# Editing a nanobody against a HicA family toxin

The target is a bacterial HicA family toxin of a type II toxin-antitoxin system.

Target sequence: MSKGLPALRARELVRILEKAGFVAWRQKGSHLTMYRASDRRALTVPVHFRKTIPKGTLHAIIKQAGFTSEQFAELMED

Starting nanobody, numbered sequentially along the chain: QVQLQESGGGLVQAGGSLRLSCAASGNISDNYNHGWYRQAPGKEREFVAAITQSQGNLYADSVKGRFTISRDNAKNTVYLQMNSLKPEDTAVYYCASGALLYWGQGTQVTVSS

Structure prediction before any mutation:
């Protein structure tokens, strides 16, 4: 399920999501809602900045963002 | 690291205008969005406007047509021009970079009727 995904912290994932057009919309506690207006897509990122995101959660966010594996890999490299 | 400092807040009558400034102490990175957020008493901090990497300038529906975000690269400064202010715009306004990873201290905007 989450096999092969890198260990990412929230700041790294947020950078990737912003490159893909997501904008931080609001934050409630440790949950940051991000929104992309072009396709009206919303998702939530756990923002414990000192911790890596659990890989299952990361996989779910990648799927919710609509990334292919190739798109995600390209966004990470930049 | 970028450190952010907001200025330009104050008391203004409804219908008035203010311009907020967000001065950065380091390089403003193209790797992050730069934006304004606000928090009214008893409410969660909410999005106002952003200069994005890939989607142009974006605005919350409640401020479209009244607020304009802009950037001066020579001064490392992001601005929020606020026109036609309403009492509902009363809040502490925060400049942010990197999806709320870097915050300023906030500047109070109070709009009286």
């Amino acid at each position: 399920m989450s096999k092969g995904l890198p260990a990412l912290r929230a700041r790294e994932l947020v950078r990737i999501l912003e490159k893909a057009g997501f904008v931080a919309w609001r934050q409630k506690g440790s949950h940051l809602t991000m929104y992309r207006a072009s396709d009206r897509r919303a998702l939530t990122v756990p923002v414990h900045f000192r911790k890596t995101i659990p890989k299952g959660t990361l996989h779910a966010i990648i799927k919710q963002a609509g990334f292919t594996s190739e798109q995600f890999a390209e966004l990470m490299e930049d | 690291q970028v450190q952010l400092q907001e200025s330009g807040g104050g008391l203004v009558q409804a219908g008035g205008s203010l311009r907020l400034s967000c001065a950065a102490s380091g390089n403003i990175s193209d790797n992050y969005n730069h934006g304004w957020y606000r928090q009214a008493p008893g409410k969660e901090r909410e999005f106002v406007a952003a200069i994005t990497q890939s989607q142009g300038n974006l605005y919350a529906d409640s401020v479209k047509g009244r607020f304009t975000i802009s950037r001066d690269n020579a001064k490392n400064t992001v601005y929020l021009q606020m026109n036609s202010l309403k009492p509902e715009d009363t809040a502490v306004y925060y400049c942010a970079s990197g999806a709320l990873l870097y915050w300023g201290q906030g500047t109070q905007v109070t709009v009286s009727s």

All structures and binding changes here are computed by a model, not measured.

## The CDR loops and the target surface

Step 1. Binder Tyr32 rests against target Arg15, while binder Gly98 grazes target Val14 and Glu18. What do Y32H and G98K do together?

Result: Predicted binding is reduced, and the starting design remains the baseline. The model finds no reliable pose, so contacts cannot explain the loss or assign it to either edit.

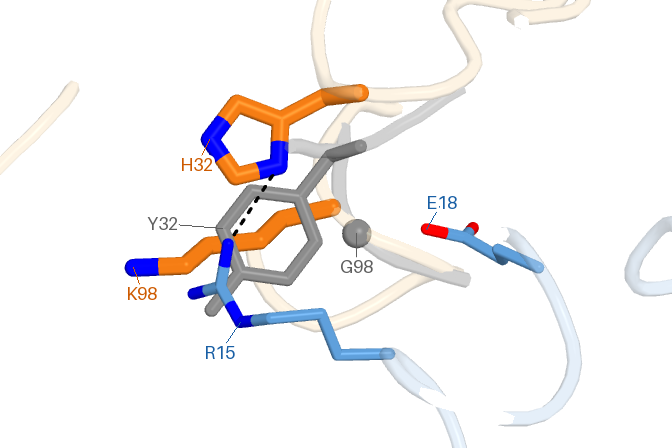
Y32H and G98K near target Arg15 and Glu18, with old side chains gray, new ones orange and target residues blue. Each close-up shows one of several predicted models, with close polar atoms joined by dashes; some don't hold up in repeat predictions, and the text doesn't count them.

Step 2. Binder Ala99 touches target Val14 and hydrogen-bonds through its backbone to target Glu18. How does A99G fare?

Result: Predicted affinity increases, and A99G enters the baseline. The Val14 contact goes but the hydrogen bond stays. Glycine may let the backbone settle more comfortably against Glu18.

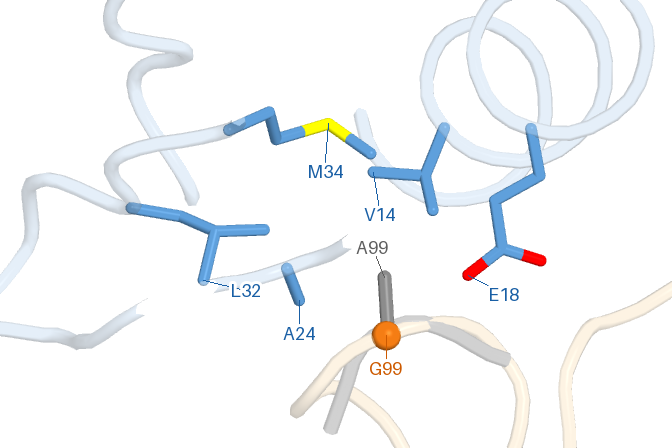
A99G with target Val14, Glu18, Ala24, Leu32 and Met34.

Step 3. Binder Gln55 lies against target Gly21, and binder Leu100 against target Ala24, Gln27 and Leu32. What follows from Q55M with L100I?

Result: The pair is computed to be unfavorable and is dropped. No dependable pose emerges. Losing the amide at 55 or branching nearer the backbone at 100 could be responsible.

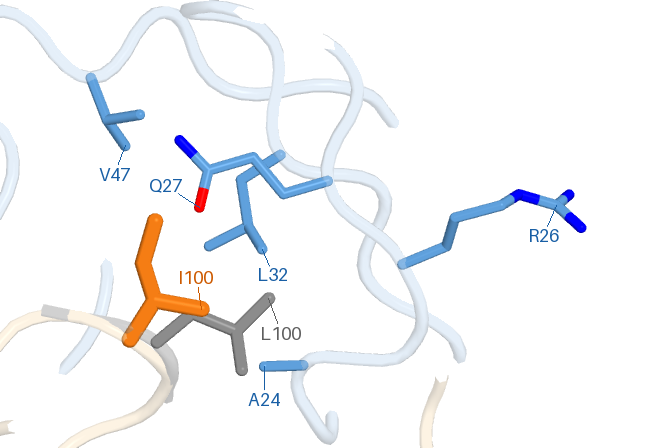
L100I with target Ala24, Arg26, Gln27, Leu32 and Val47.

## Along the target helix

Step 4. Binder Tyr32 contacts target Arg15, and binder Gln53 contacts target Lys19. What is the effect of Y32R with Q53I?

Result: Predicted binding is improved, and both edits are kept. Ile53 lies against target Glu18 and Lys19, while Arg32 sits near the like charges of target Arg11 and Arg15. Isoleucine covering the hydrocarbon stems of charged side chains may outweigh that repulsion, though neither edit is tested alone.

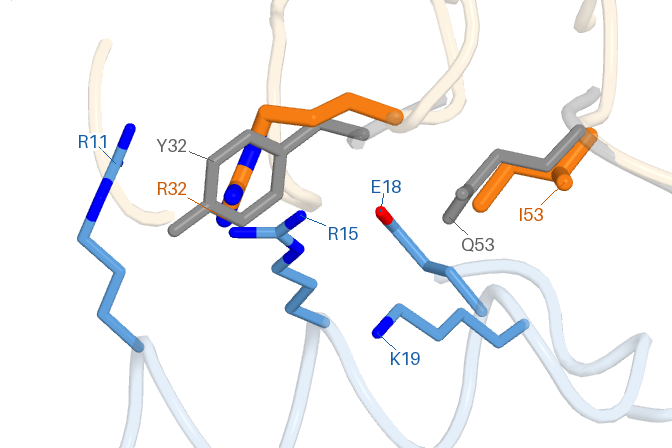
Y32R and Q53I with target Arg11, Arg15, Glu18 and Lys19.

Step 5. Binder Asn33 rests on target Glu18, bonds to it through its own backbone, and hydrogen-bonds to the backbone of target Phe22. What does N33S do?

Result: Predicted affinity decreases, so Asn33 stays. Serine still touches and hydrogen-bonds to Glu18, but the Phe22 bond is lost, probably because the shorter side chain cannot reach.

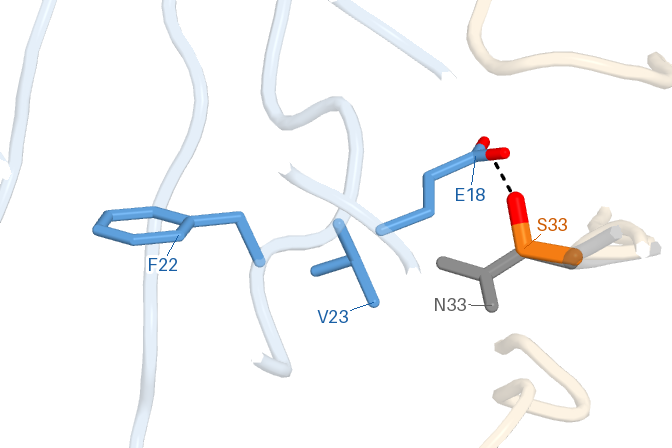
N33S with target Glu18, Phe22 and Val23.

Step 6. Binder Leu101 touches target Arg11 and Val47. How does L101I compare?

Result: Predicted binding is essentially unchanged, and the baseline keeps leucine. Isoleucine retains those neighbors and adds target Ala10 and Val14, suggesting that extra nonpolar contact counts for little here.

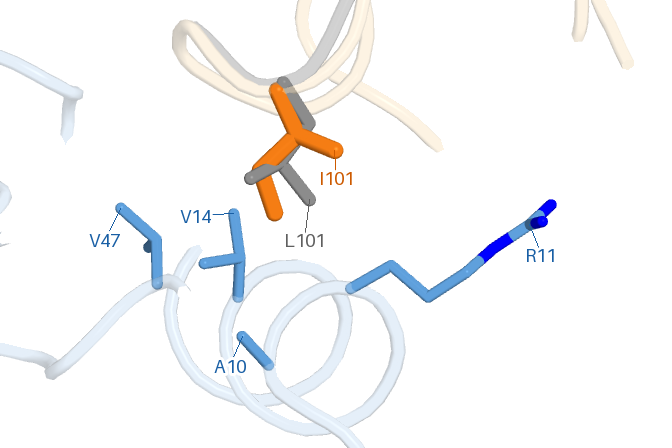
L101I with target Ala10, Arg11, Val14 and Val47.

## From the helix into the target strand

Step 7. Binder Thr52 only brushes target Val23. What happens with T52Q?

Result: The edit is computed to be favorable and is carried forward. Gln52 hydrogen-bonds to the backbone of target Gly21, in the loop after the helix. Its greater length likely brings a polar group within reach.

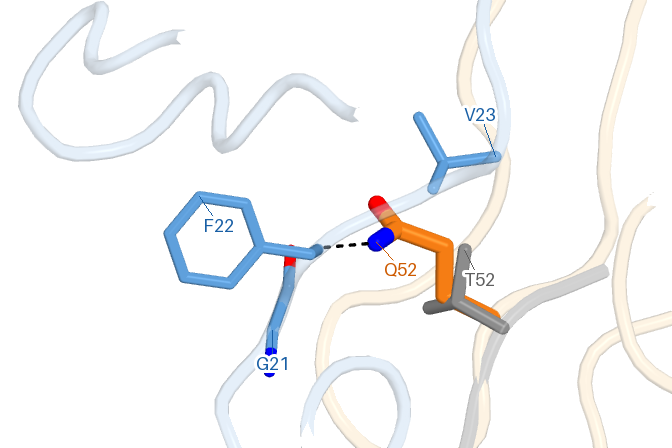
T52Q with target Gly21, Phe22 and Val23.

Step 8. With Gln52 in the binder, its Asn33 still engages target Glu18 and the Phe22 backbone. How does N33S fare in this setting?

Result: Predicted binding is reduced, and the baseline stands. Serine makes only a hydrogen bond to Glu18, so the missing packing and Phe22 bond plausibly explain the cost.

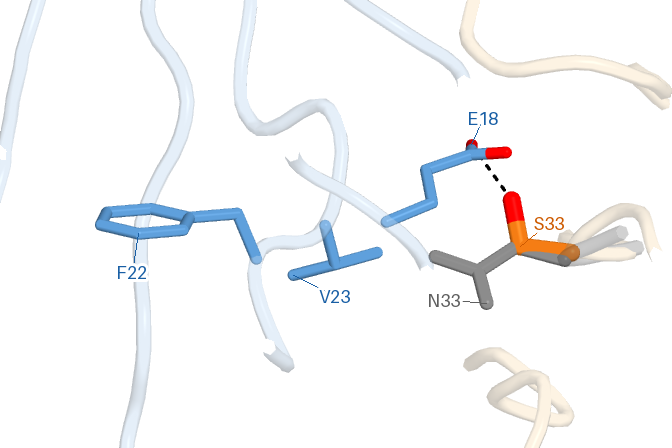
N33S beside target Glu18, Phe22 and Val23.

Step 9. Binder Asn33 links target Glu18 and Phe22, binder Leu100 lies on target Ala24, Arg26, Gln27 and Leu32, and binder Leu101 touches target Arg11. What do N33S, L100F and L101E do together?

Result: Predicted affinity increases, and all three join the baseline. Ser33 hydrogen-bonds to Glu18, Phe100 adds target Trp25 to leucine's contacts, and Glu101 forms a salt bridge with Arg11 while touching target Phe49.

Elsewhere, binder Arg32 gains a salt bridge to Glu18 and is no longer close to Arg11. Binder Gln52 takes over contact with target Val23 from binder Phe47, binder Gln55 bonds to the target Lys19 backbone, and binder Tyr102 loses its bond to Arg11. Since N33S alone is unfavorable, the broader ring, the complementary charge or both probably supply the gain.

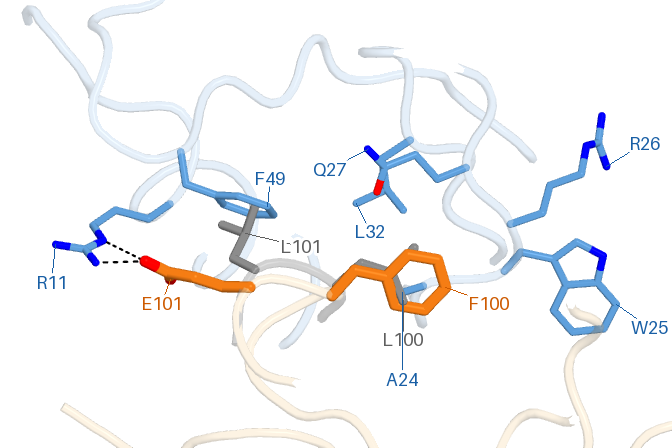
L100F and L101E with target Arg11, Ala24, Trp25, Arg26, Gln27, Leu32 and Phe49.

Step 10. Binder His34, in CDR1, has no consistent contact with the target. What does H34N do?

Result: Predicted affinity stays about level, and His34 is retained. Asparagine also finds no partner, which may explain the indifference, although binder Ala50 now touches target Val23.

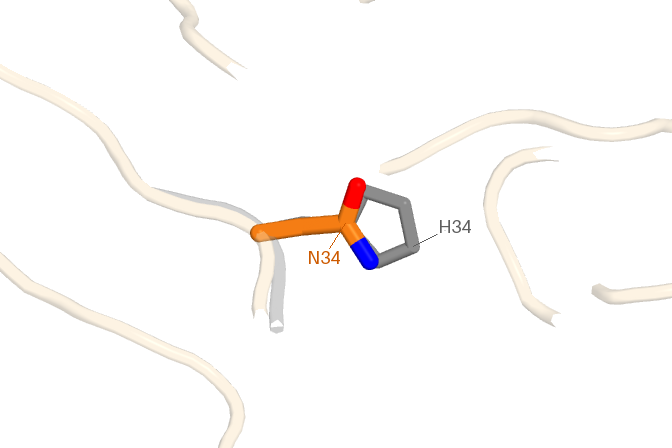
H34N, with no target residue near enough to show.

Step 11. Binder Ile53 covers target Glu18 and Lys19, and binder Phe100 spans target Ala24 through Gln27 plus Leu32. What comes of I53A with F100V?

Result: Predicted binding is greatly reduced, and neither edit is kept. Ala53 has no lasting contact. Val100 keeps Ala24 and Leu32 and reaches target Phe49, but gives up Trp25, Arg26 and Gln27. Binder Arg32 loses its salt bridge and binder Gln52 its contacts, and new framework contacts do not compensate. Shrinking both side chains likely removes too much packing, though their shares are unknown.

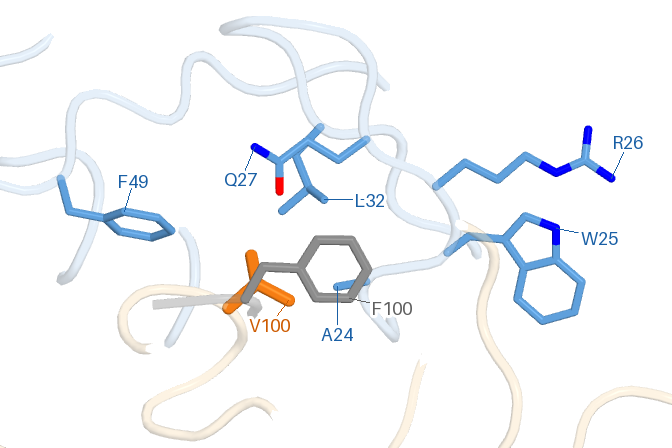
F100V with target Ala24, Trp25, Arg26, Gln27, Leu32 and Phe49.

## The charged residues of the helix

Step 12. Binder Ser33 hydrogen-bonds to target Glu18. How does S33R fare?

Result: Predicted affinity decreases sharply, and serine stays. The model cannot place the complex with confidence. Arginine might seem to suit a glutamate, but it may be too bulky for a site that accommodates serine or asparagine.

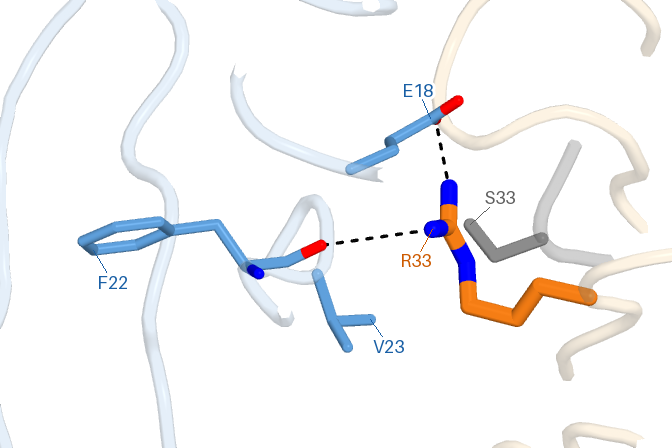
S33R with target Glu18, Phe22 and Val23.

Step 13. Binder Glu101 touches target Arg11 and Phe49, forming a salt bridge with the arginine. What is the effect of E101H?

Result: The edit is computed to be unfavorable and is discarded. Histidine touches and hydrogen-bonds to Arg11, but the salt bridge and Phe49 contact disappear, and binder Arg32 slips off target Arg15. A mostly neutral ring appears to be a poorer partner for arginine than a carboxylate.

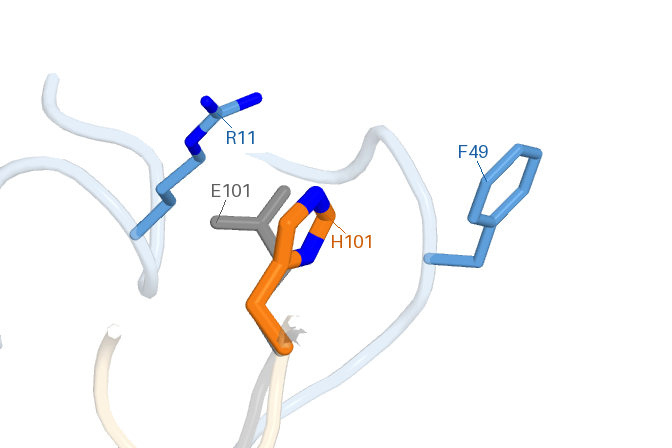
E101H with target Arg11 and Phe49.

Step 14. Binder Ile53 rests on target Glu18 and Lys19. What happens with I53T?

Result: Predicted binding is reduced, so isoleucine remains. Threonine holds no steady contact. Nearby, binder Leu58 loses its packing and Gln55 its hydrogen bond, while binder Asn31, Ala50 and Gln52 gain contacts. The smaller, more polar side chain probably covers the helix less well.

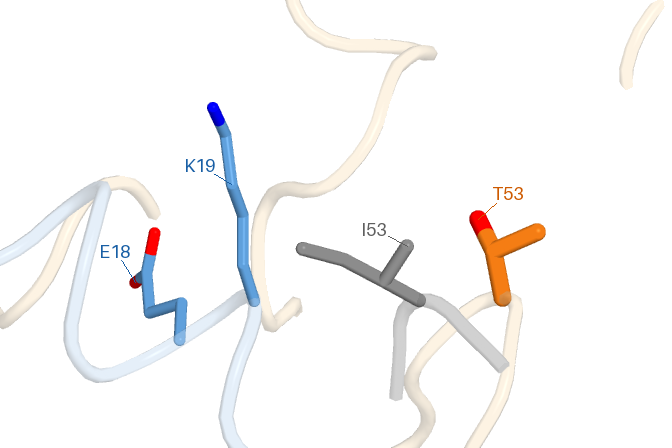
I53T with target Glu18 and Lys19.

Step 15. Binder Gln55 hydrogen-bonds to the backbone of target Lys19 and touches target Gly21. What does Q55G do?

Result: Predicted affinity decreases by a large margin, and the baseline keeps glutamine. Glycine makes neither contact. That loss may matter, as may the extra flexibility glycine gives CDR2.

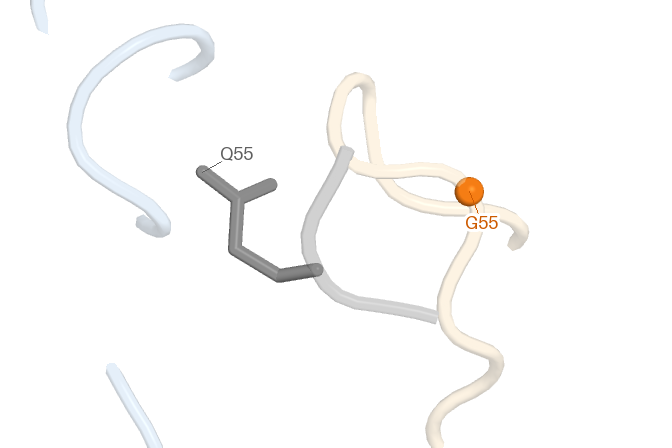
Q55G, with the old binder laid onto the new pose and no target residue near enough to show.

## Loop glycines in CDR3 and CDR2

Step 16. Binder Gly98 makes only glancing contact with target Val14, Glu18 and Phe49. How does G98E fare?

Result: It is computed to be unfavorable and is not adopted. Glu98 has the same faint contacts. Binder Phe100 loses its hold on target Trp25, while binder Phe47 gains a backbone bond to that residue. Repulsion from Glu18 or a shift in CDR3 could explain the cost.

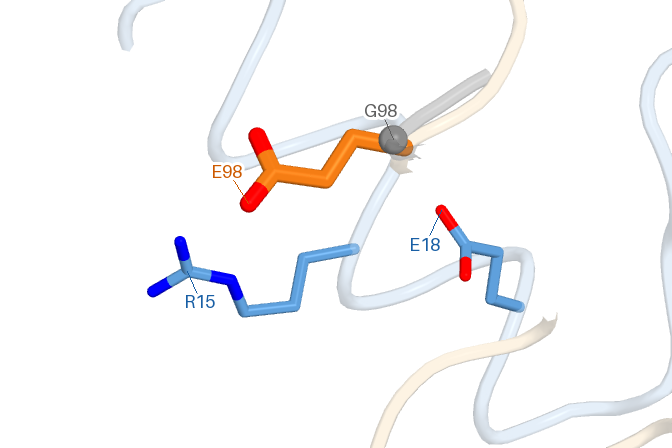
G98E with target Arg15 and Glu18.

Step 17. The backbone of binder Gly99 hydrogen-bonds to target Glu18. What follows from G99R?

Result: Predicted binding is strongly reduced, and glycine stays. The binder takes a different pose, with Arg99 against target Trp25 and its Glu18 bond gone. Given that glycine also outperforms alanine, the original pose seems to leave little room for a side chain.

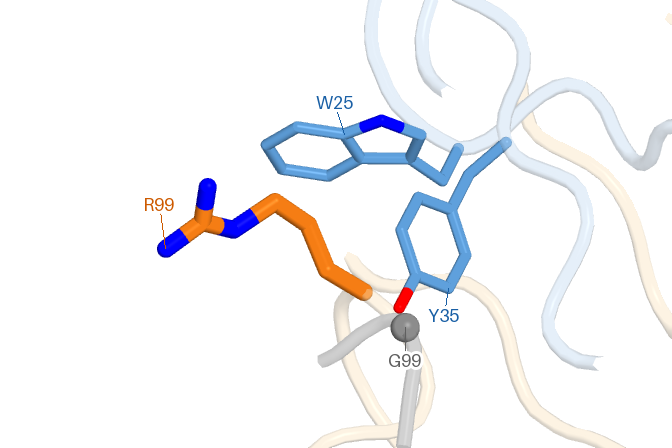
G99R with target Trp25 and Tyr35, the old binder laid onto the new pose.

Step 18. Binder Gly98 still skims target Val14, Glu18 and Phe49. What does G98H do?

Result: Predicted affinity increases, and His98 enters the baseline. Its contacts remain marginal. Binder Ala50 gains contact with target Val23, while binder Gln52 loses its bond to target Gly21 and binder Gln55 leaves target Lys19 and Gly21. These changes do not readily explain the gain.

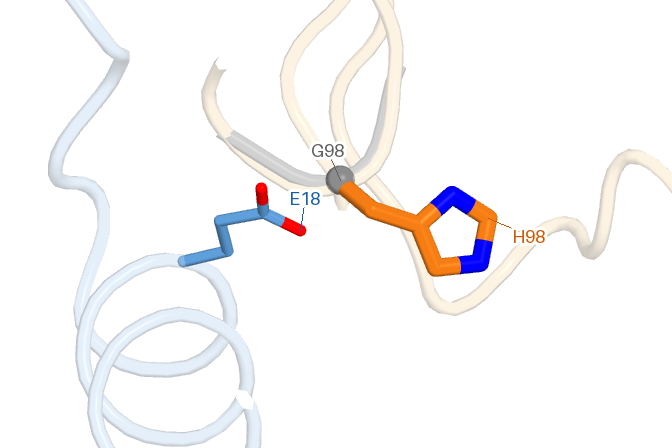
G98H with target Glu18.

Step 19. Binder Gly56, in CDR2, has no persistent target contact. What is the effect of G56I?

Result: Predicted binding is reduced, and the edit is dropped. Isoleucine finds no partner either, although binder Gln52 regains its bond to target Gly21. The contacts leave the loss unexplained, but a branched residue may strain the loop.

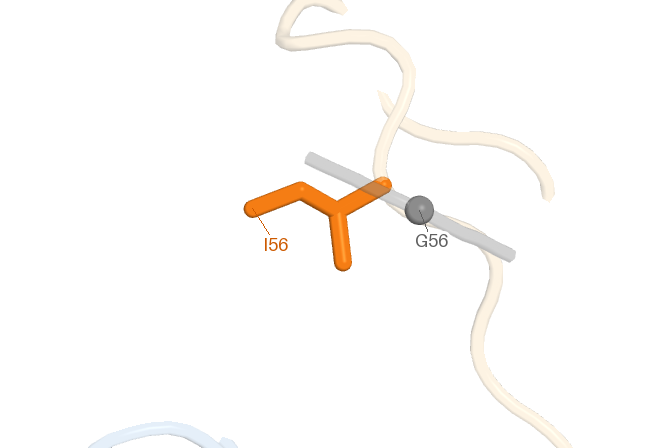
G56I, with no target residue near enough to show.

## The whole interface

The best design is the baseline from step 18, carrying Y32R, N33S, T52Q, Q53I, G98H, A99G, L100F and L101E. Its predicted binding is greatly improved over the start, and its interface is modelled with confidence.

Final sequence: QVQLQESGGGLVQAGGSLRLSCAASGNISDNRSHGWYRQAPGKEREFVAAIQISQGNLYADSVKGRFTISRDNAKNTVYLQMNSLKPEDTAVYYCASHGFEYWGQGTQVTVSS

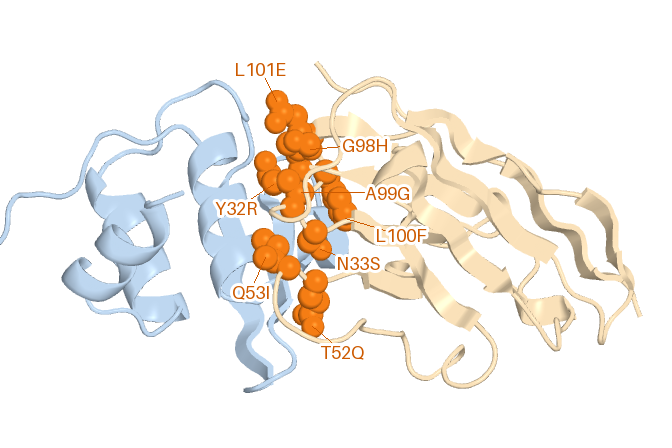
The final complex, with the target pale blue, the binder pale orange and side chains that differ from the start as orange spheres.

On the helix, the predictions favor surrounding target Glu18 with backbone hydrogen bonds from binder Ser33 and Gly99, a salt bridge from binder Arg32 and nonpolar packing from binder Ile53. They prefer glycine at 99 and a compact polar residue at 33, where asparagine beats serine in direct comparisons. At 101 they favor a negative charge facing target Arg11.

On the strand, the favored design lays an aromatic ring at 100 across target Ala24 through Gln27 and Leu32. Binder Tyr37 and Phe47 engage target Ala24 and Trp25, and binder Ala50 and Gln52 cover target Val23. The predictions also favor glutamine at 55 and histidine at 98, though the final contacts do not show why.

They disfavor arginine at 33 or 99, glutamate at 98, glycine at 55, isoleucine at 56, and smaller side chains at 53, whether alone or together with a smaller one at 100.